The surface that this nanobody covered on its target, a DUF4428 domain-containing protein from Desulfovibrionaceae, combined one face of a helix with neighbouring strands, where charged side chains lay among hydrophobic ones. All structures and outcomes described here were computed, and none was measured.

Target sequence: MSSFVTGQIIEARCTRCKDVTGHVVMACLDGMPVKVECRACGSVHKYVAPEAHARPKVEKTVSVKAGHNRVEAVDATVKAEKLAAAPRPTREQQQSARRSEENEQRWNSLVAGRAGIPAAYSMNGSFAVDSLVDHPVFGTGAVLELFPPDKMDVMFKDGVKRLRCVC

Starting binder: QVQLQESGGGLVQAGGSLRLSCAASGSIVSLSLATWYRQAPGKQREWVATMDSRGRTSYASSVEGRFTLSRDNAKNTVYLQMNSLKPEDTAVYYCNLLRRMRDYWGQGTQVTVSS

Here is the predicted structure of the unmutated complex.
């Protein structure tokens, strides 16, 4: 029977990265992790198991404040329904899928435009802005910004992740 | 709070030019990934062009050779120069700056290209 201890490295879902990353267990209750620190971004949060989206849960937030779904009457003047997908995903799933497509196109432009062989990711590795990283979980990413001494932002197909590195 | 102000849209005849501006209220343009998207009526928002913090640009195939993305770091402004405009370029154009895990969006500016 395995139980968890503080200081142990485990897989958990990072609420800041919005993906599964390695975490340091910060606190346990009855042998179960209750608080963890993301090794990729350093955020401390409650433990969330690394299960692949157990089910599509309808997000209650339909109205997006990323700024521009609601800009102007362009969508309203068309009055056409938003494009409905068949088979019928929920509105939140449709909006999330659209945001993923937009991120993928942006990501693809960065990766295609950069020369060089992606460097294998390591938490102890050093990376340059504009370089490519080959991450074992997230795939090819483009380094956007370094945050000395030990963090960087990397654009992956699924979005930006803040990762540990050596700056 | 960073806010973006887009401008430069309008009505133009096919073959004409417009220059869109995206001005940031804070000094973030030099460190941001800058992206223009556009959304035509009844269509999904689509990627147009991206410029990284080092100034490297990429363009969608439908606009390459006609559009030029640039920036002025001293003015905290990103520009999209649009030449040889076609009716198919009619859309609301959105500026996005990505910095430190956050996307900042402008309100959109309408570009209408008449035949």
């Amino acid at each position: 029977m395995s139980s968890f201890v503080t200081g142990q490295i485990i897989e958990a879902r990072c609420t800041r990265c919005k993906d599964v990353t390695g975490h340091v267990v910060m606190a346990c209750l009855d042998g179960m992790p209750v608080k963890v620190e993301c090794r990729a971004c350093g955020s401390v949060h409650k433990y969330v198991a690394p299960e692949a989206h157990a089910r599509p849960k309808v997000e209650k937030t339909v109205s997006v404040k990323a700024g521009h779904n609601r800009v102007e009457a362009v969508d309203a003047t068309v009055k056409a329904e938003k494009l409905a997908a068949a088979p019928r995903p929920t509105r939140e799933q449709q909006q999330s899928a659209r945001r993923s497509e937009e991120n993928e196109q942006r990501w693809n432009s960065l990766v295609a435009g950069r020369a060089g062989i992606p460097a294998a990711y390591s938490m102890n590795g050093s990376f340059a802005v504009d370089s490519l990283v080959d991450h074992p979980v997230f795939g090819t990413g483009a380094v956007l910004e370094l945050f000395p001494p030990d963090k960087m932002d990397v654009m992956f197909k699924d979005g930006v992740k803040r990762l540990r590195c050596v700056c | 709070q960073v806010q973006l102000q887009e401008s430069g849209g309008g009505l133009v005849q096919a073959g004409g030019s417009l220059r869109l501006s995206c001005a940031a209220s804070g000094s973030i343009v030099s460190l941001s990934l800058a992206t223009w998207y556009r959304q035509a009526p009844g269509k999904q928002r689509e990627w147009v062009a991206t410029m990284d913090s080092r100034g490297r640009t990429s363009y969608a195939s439908s606009v390459e050779g006609r559009f030029t993305l640039s920036r002025d770091n001293a003015k905290n402004t990103v520009y999209l120069q649009m030449n040889s405009l076609k009716p198919e370029d009619t859309a609301v154009y959105y500026c996005n700056l990505l910095r430190r895990m956050r996307d900042y969006w402008g309100q959109g500016t309408q570009v209408t290209v008449s035949s």

Numbering runs sequentially along each chain rather than by an antibody scheme. At the start, the binder's framework residues Tyr37, Arg45 and Trp47 lay along the helix at target Glu102, Gln105 and Ser109, while the CDR loops reached both helix and strands. Each variant was compared with its parent, the best design up to that point.

When Asn96→Met and Leu98→Thr were put into CDR3, predicted affinity fell sharply. In the parent, Asn96 hydrogen-bonded to target Arg106 and Leu98 rested against target Val160. The variant could not be placed reliably. It may have suffered from losing the polar amide, the hydrophobic bulk, or both.

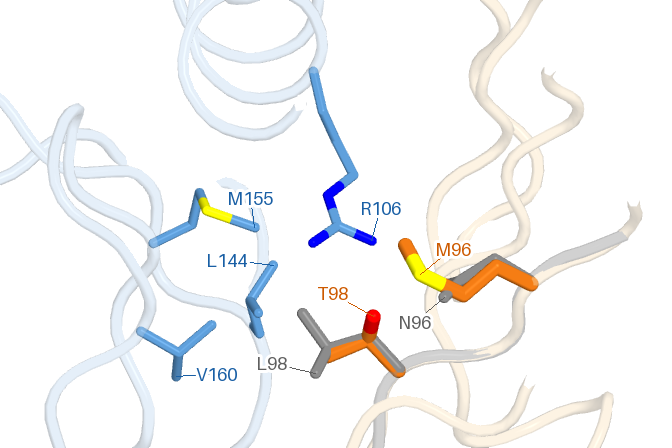
Asn96→Met and Leu98→Thr are overlaid on the parent's pose, with old side chains gray, new ones orange, and target Arg106, Leu144, Met155 and Val160 blue. Dashes in these pictures mark polar contacts in a single prediction; the text follows the consensus of the predictions, so the two can differ.

Asp52→Asn in CDR2 with Asp103→Glu in CDR3 was a predicted improvement. Asp52 had formed a salt bridge with target Arg114 but sat near the like charge of target Asp130. Neutral Asn52 hydrogen-bonded to Asp130 instead, although binder Arg54 lost its salt bridge to that residue. Glu103 preserved the salt bridge to target Arg106. Relief of repulsion was a plausible explanation, though neither substitution was tested alone. Both were carried forward.

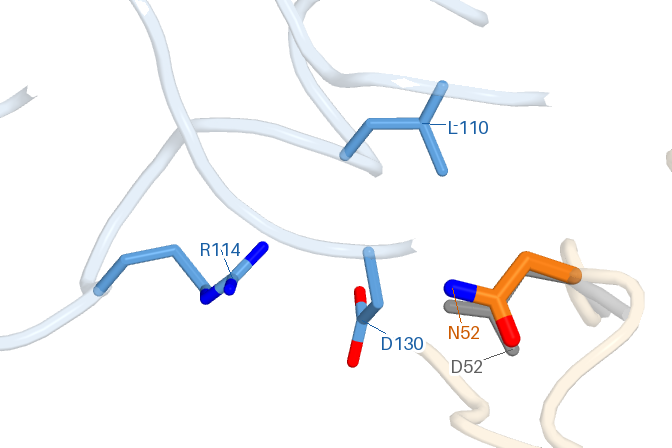
Asp52→Asn is shown with target Leu110, Arg114 and Asp130.

For the variant with Arg54→Leu in CDR2 and the reversal Glu103→Asp, predicted affinity rose relative to the parent. Arg54 had lain against target Val129 and Asp130, whereas Leu54 touched only the valine, a suitable nonpolar partner. Asp103 still paired with target Arg106. Elsewhere, binder Ser32 gained packing against target Leu144 and a hydrogen bond to target Glu145, and binder Ser53 bonded to the Leu144 backbone. The binder gave up the packing of Arg56 and Ser58 against target Arg114 and Ser109, respectively, and the salt bridge from Arg99 to target Glu145. The gain may therefore have reflected a wider resettling of the loops. This variant became the parent.

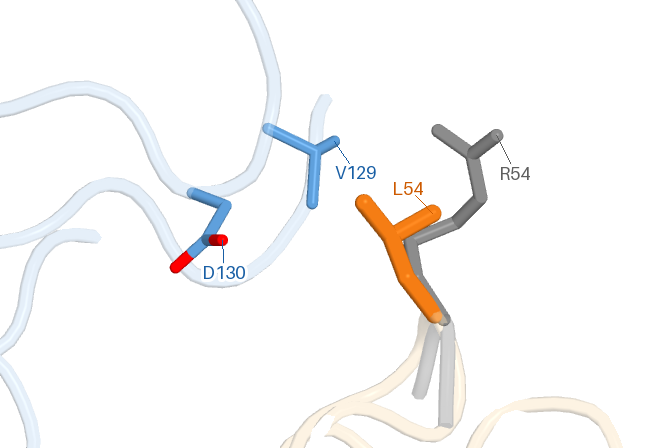
Arg54→Leu is shown beside target Val129 and Asp130, with the earlier binder overlaid on the new pose.

The variant carrying Thr50→Arg in CDR2 and Asn96→Arg was predicted to bind far less tightly than the parent. Thr50 and Asn96 had hydrogen-bonded to target Ser109 and Arg106, respectively. No dependable pose emerged, but long cationic side chains could have crowded the helix and repelled Arg106.

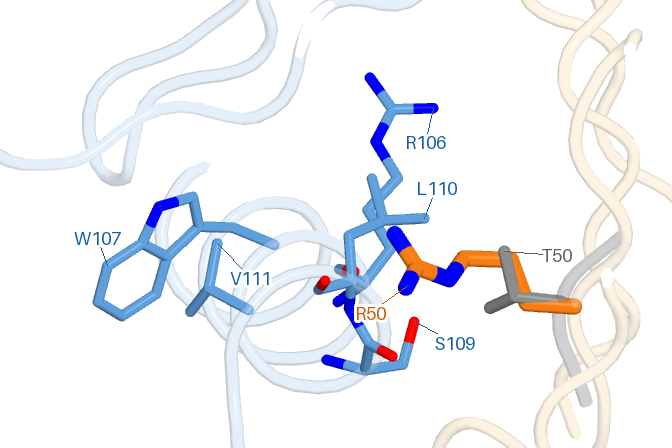
Thr50→Arg is overlaid on the parent's pose near target Arg106, Trp107, Ser109, Leu110 and Val111.

With Ser30→Gly in CDR1 and Ser53→Arg in CDR2, predicted affinity held about level. Binder position 30 only grazed target Glu145 in either form. Arg53 exchanged the serine's hydrogen bond to the target Leu144 backbone for packing against target Val129 and Glu145 and a salt bridge to the latter. The trade seemed roughly even, and the parent was kept.

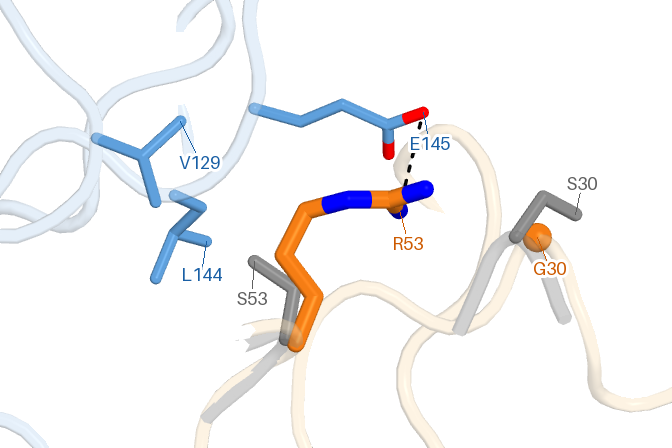
Ser30→Gly and Ser53→Arg are shown with target Val129, Leu144 and Glu145.

Ile28→Val with Leu33→Tyr, both in CDR1, was a large predicted setback. Ile28 had made no consistent target contact, while Leu33 had nestled against target Arg106 and Leu110. The variant's placement was uncertain. A bulky phenol against the helix was the more plausible cause, although an effect of Val28 on loop shape could not be excluded.

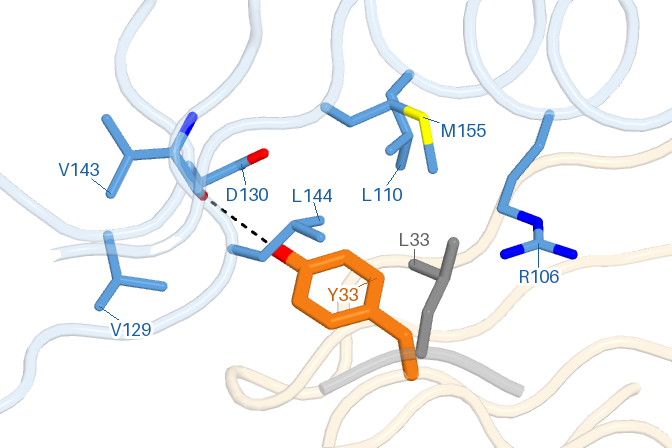
Leu33→Tyr is shown among target residues including Arg106, Leu110, Leu144 and Met155.

For the CDR2 variant Ser53→Arg with Arg56→Gln, computed affinity dropped far below the parent's. Ser53 had bonded to the target Leu144 backbone, and Arg56 had lain against target Asp130 in a salt bridge. The binder shifted, leaving Arg53 skimming target Val129, Asp130, Leu144 and Glu145, and Gln56 just brushing target Arg114. Since Arg53 had been tolerated alongside Gly30, suspicion fell on the lost charge at position 56, or on the combination.

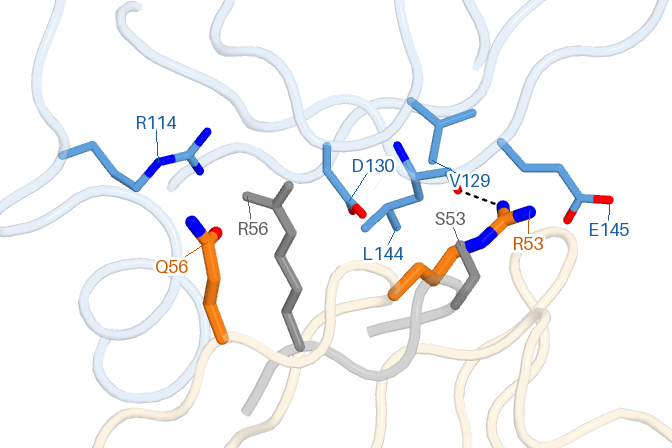
Ser53→Arg and Arg56→Gln are shown with target Arg114, Val129, Asp130, Leu144 and Glu145.

The Leu33→Asp and Asn52→Gly variant was expected to bind much more weakly than the parent, and it had no trustworthy pose. A carboxylate replaced the leucine that had met target Arg106 and Leu110, and glycine removed the amide that had bonded to target Asp130. Burying a charge could have cost more than any attraction to Arg106 repaid, and glycine may also have loosened CDR2.

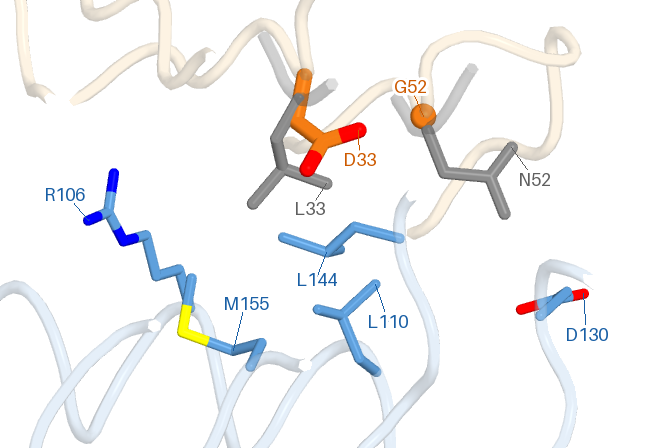
Leu33→Asp and Asn52→Gly are overlaid on the parent's pose near target Arg106, Leu110, Asp130, Leu144 and Met155.

When Leu33→Ala and the CDR3 substitution Arg100→Thr were introduced, predicted affinity fell steeply. Arg100 had made only glancing contact with target Phe147, Asp153 and Arg162. The binding mode was unresolved, but alanine was probably too short to fill the leucine's place against the helix.

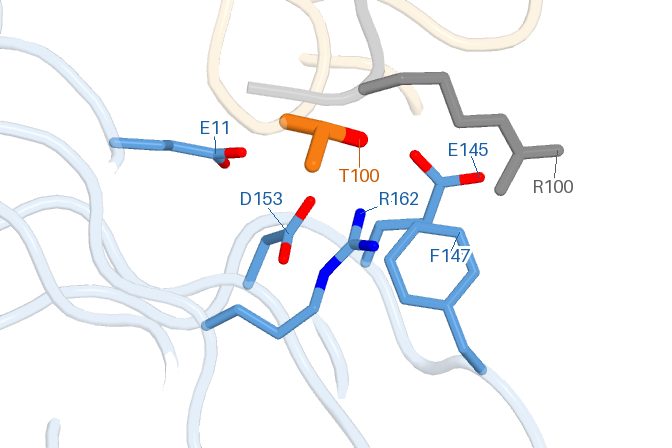
Arg100→Thr is overlaid on the parent's pose near target Glu11, Glu145, Phe147, Asp153 and Arg162.

Ser32→Asn in CDR1 with Asn96→Tyr was modelled as a major setback. Ser32 had fitted against target Leu144 while bonding to target Glu145, and Asn96 had bonded to target Arg106. Both replacements could still form hydrogen bonds, so their greater size was a possible cause, though there was no reliable pose to confirm it.

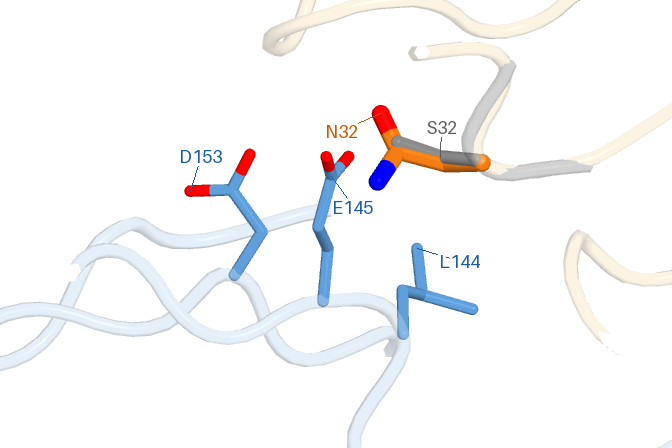
Ser32→Asn is overlaid on the parent's pose near target Leu144, Glu145 and Asp153.

For Ser32→Ala with Leu33→Tyr, predicted affinity was far below the parent's, and the binder's position was doubtful. Alanine lacked the hydroxyl that had bonded to target Glu145, and tyrosine may again have overfilled the space beside target Arg106 and Leu110.

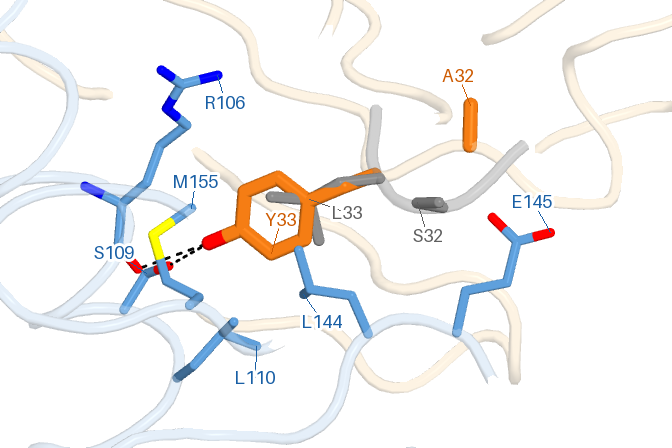
Ser32→Ala and Leu33→Tyr are shown with target Arg106, Ser109, Leu110, Leu144, Glu145 and Met155.

The Leu33→Tyr and Leu98→Phe variant was computed to bind far less tightly than the parent. Aromatic rings replaced the leucines that had met the target helix and target Val160, and no convincing complex resulted. Tyr33 had now fared badly with three different partners, which implicated it but left the effect of Phe98 unknown.

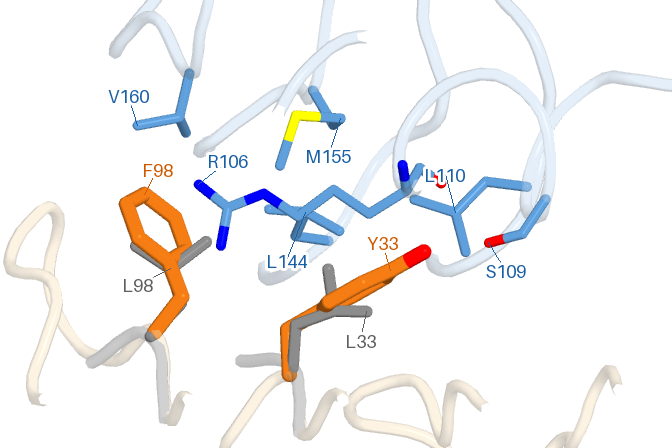
Leu33→Tyr and Leu98→Phe are overlaid on the parent's pose near target Arg106, Leu110, Met155 and Val160.

When Thr50→Ile and Asp103→Glu were put into the binder, predicted affinity fell. Ile50 leaned on target Arg106 and Leu110 in place of the threonine's hydrogen bond to target Ser109, while Glu103 kept the salt bridge to Arg106. Binder Arg56 gained contact with target Arg114, but binder Ser32 lost its packing against target Leu144, and binder Tyr37 lost both packing and a backbone hydrogen bond at target Glu102. The added nonpolar contact apparently did not repay these losses, and the parent stayed.

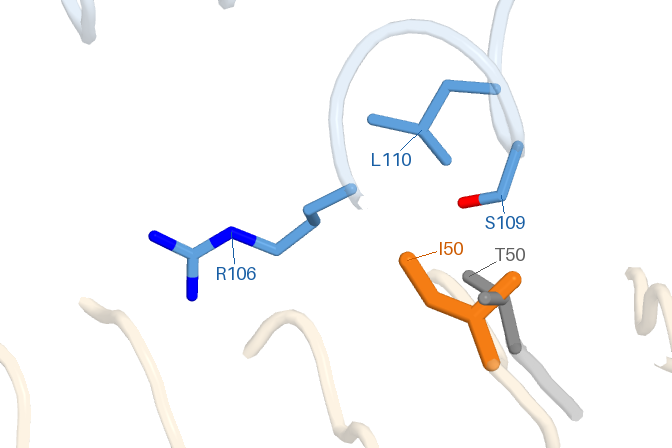
Thr50→Ile is shown with target Arg106, Ser109 and Leu110.

Leu33→His with Arg56→Tyr was predicted to be a severe setback. A polar ring replaced the leucine next to target Arg106 and Leu110, and tyrosine could not reproduce the salt bridge to target Asp130. Either could have explained why the variant found no well-defined pose.

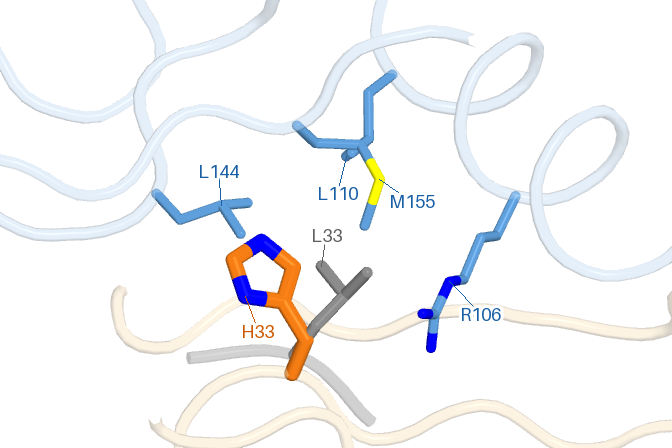
Leu33→His is overlaid on the parent's pose near target Arg106, Leu110, Leu144 and Met155.

For Ser30→Arg with Leu33→Gln, expected affinity fell far below the parent's, and the complex could not be modelled with confidence. Ser30 had scarcely reached target Glu145, so the likelier cause was a polar amide where leucine had lain against target Arg106 and Leu110.

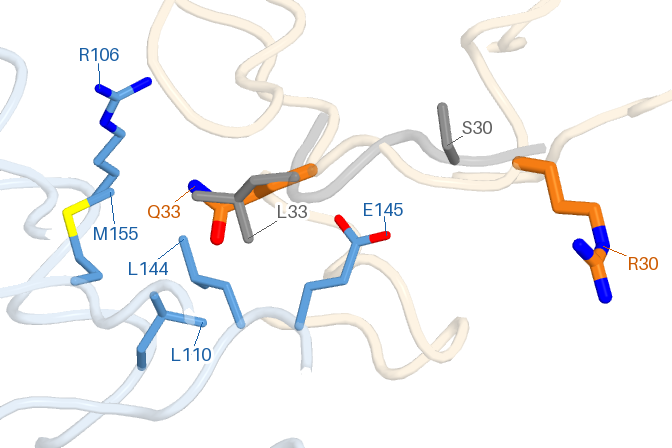
Ser30→Arg and Leu33→Gln are overlaid on the parent's pose near target Arg106, Leu110, Leu144, Glu145 and Met155.

The best design overall was the third variant, which carried Asp52→Asn and Arg54→Leu, with position 103 restored to aspartate. It was predicted to bind far better than the starting binder, and its interface was modelled with confidence.

Final binder: QVQLQESGGGLVQAGGSLRLSCAASGSIVSLSLATWYRQAPGKQREWVATMNSLGRTSYASSVEGRFTLSRDNAKNTVYLQMNSLKPEDTAVYYCNLLRRMRDYWGQGTQVTVSS

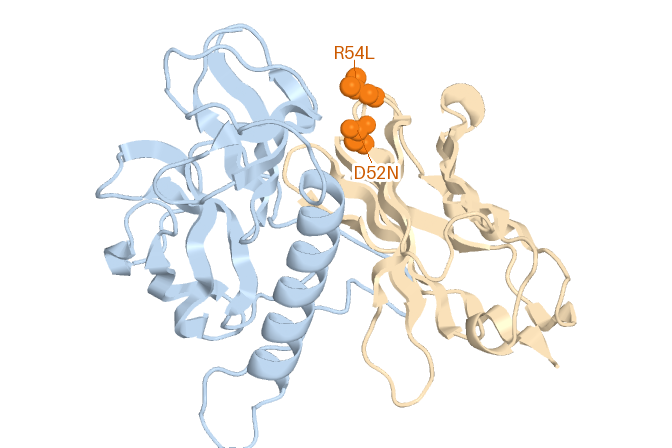
The whole final complex is shown with the target pale blue, the binder pale orange, and the side chains changed by Asp52→Asn and Arg54→Leu as orange spheres.

Along the helix, the predictions favored a binder with a medium-sized aliphatic side chain, Leu33, against target Arg106 and Leu110. Around it were the compact hydrogen-bonding residues Thr50 and Asn96, an acid at position 103 (either length reached Arg106), and the framework contacts to target Glu102, Gln105 and Ser109. Toward target Asp130, they favored neutral, polar Asn52 and cationic Arg56, with nonpolar Leu54 beside target Val129. On the other strands, the binder's small Ser32 and Ser53 engaged the target's Leu144 and Glu145 segment, while its hydrophobic Leu98 and Met101 covered the area around target Val160.

The predictions disfavored variants with aromatic, polar, charged or very small residues at binder position 33, larger residues at 50 or 96, replacements for Ser32, or no positive charge at 56. An acid at 52, facing target Asp130, also looked best avoided. Every variant changed two residues, so these preferences remained inferences, best supported for Leu33 and Asn96.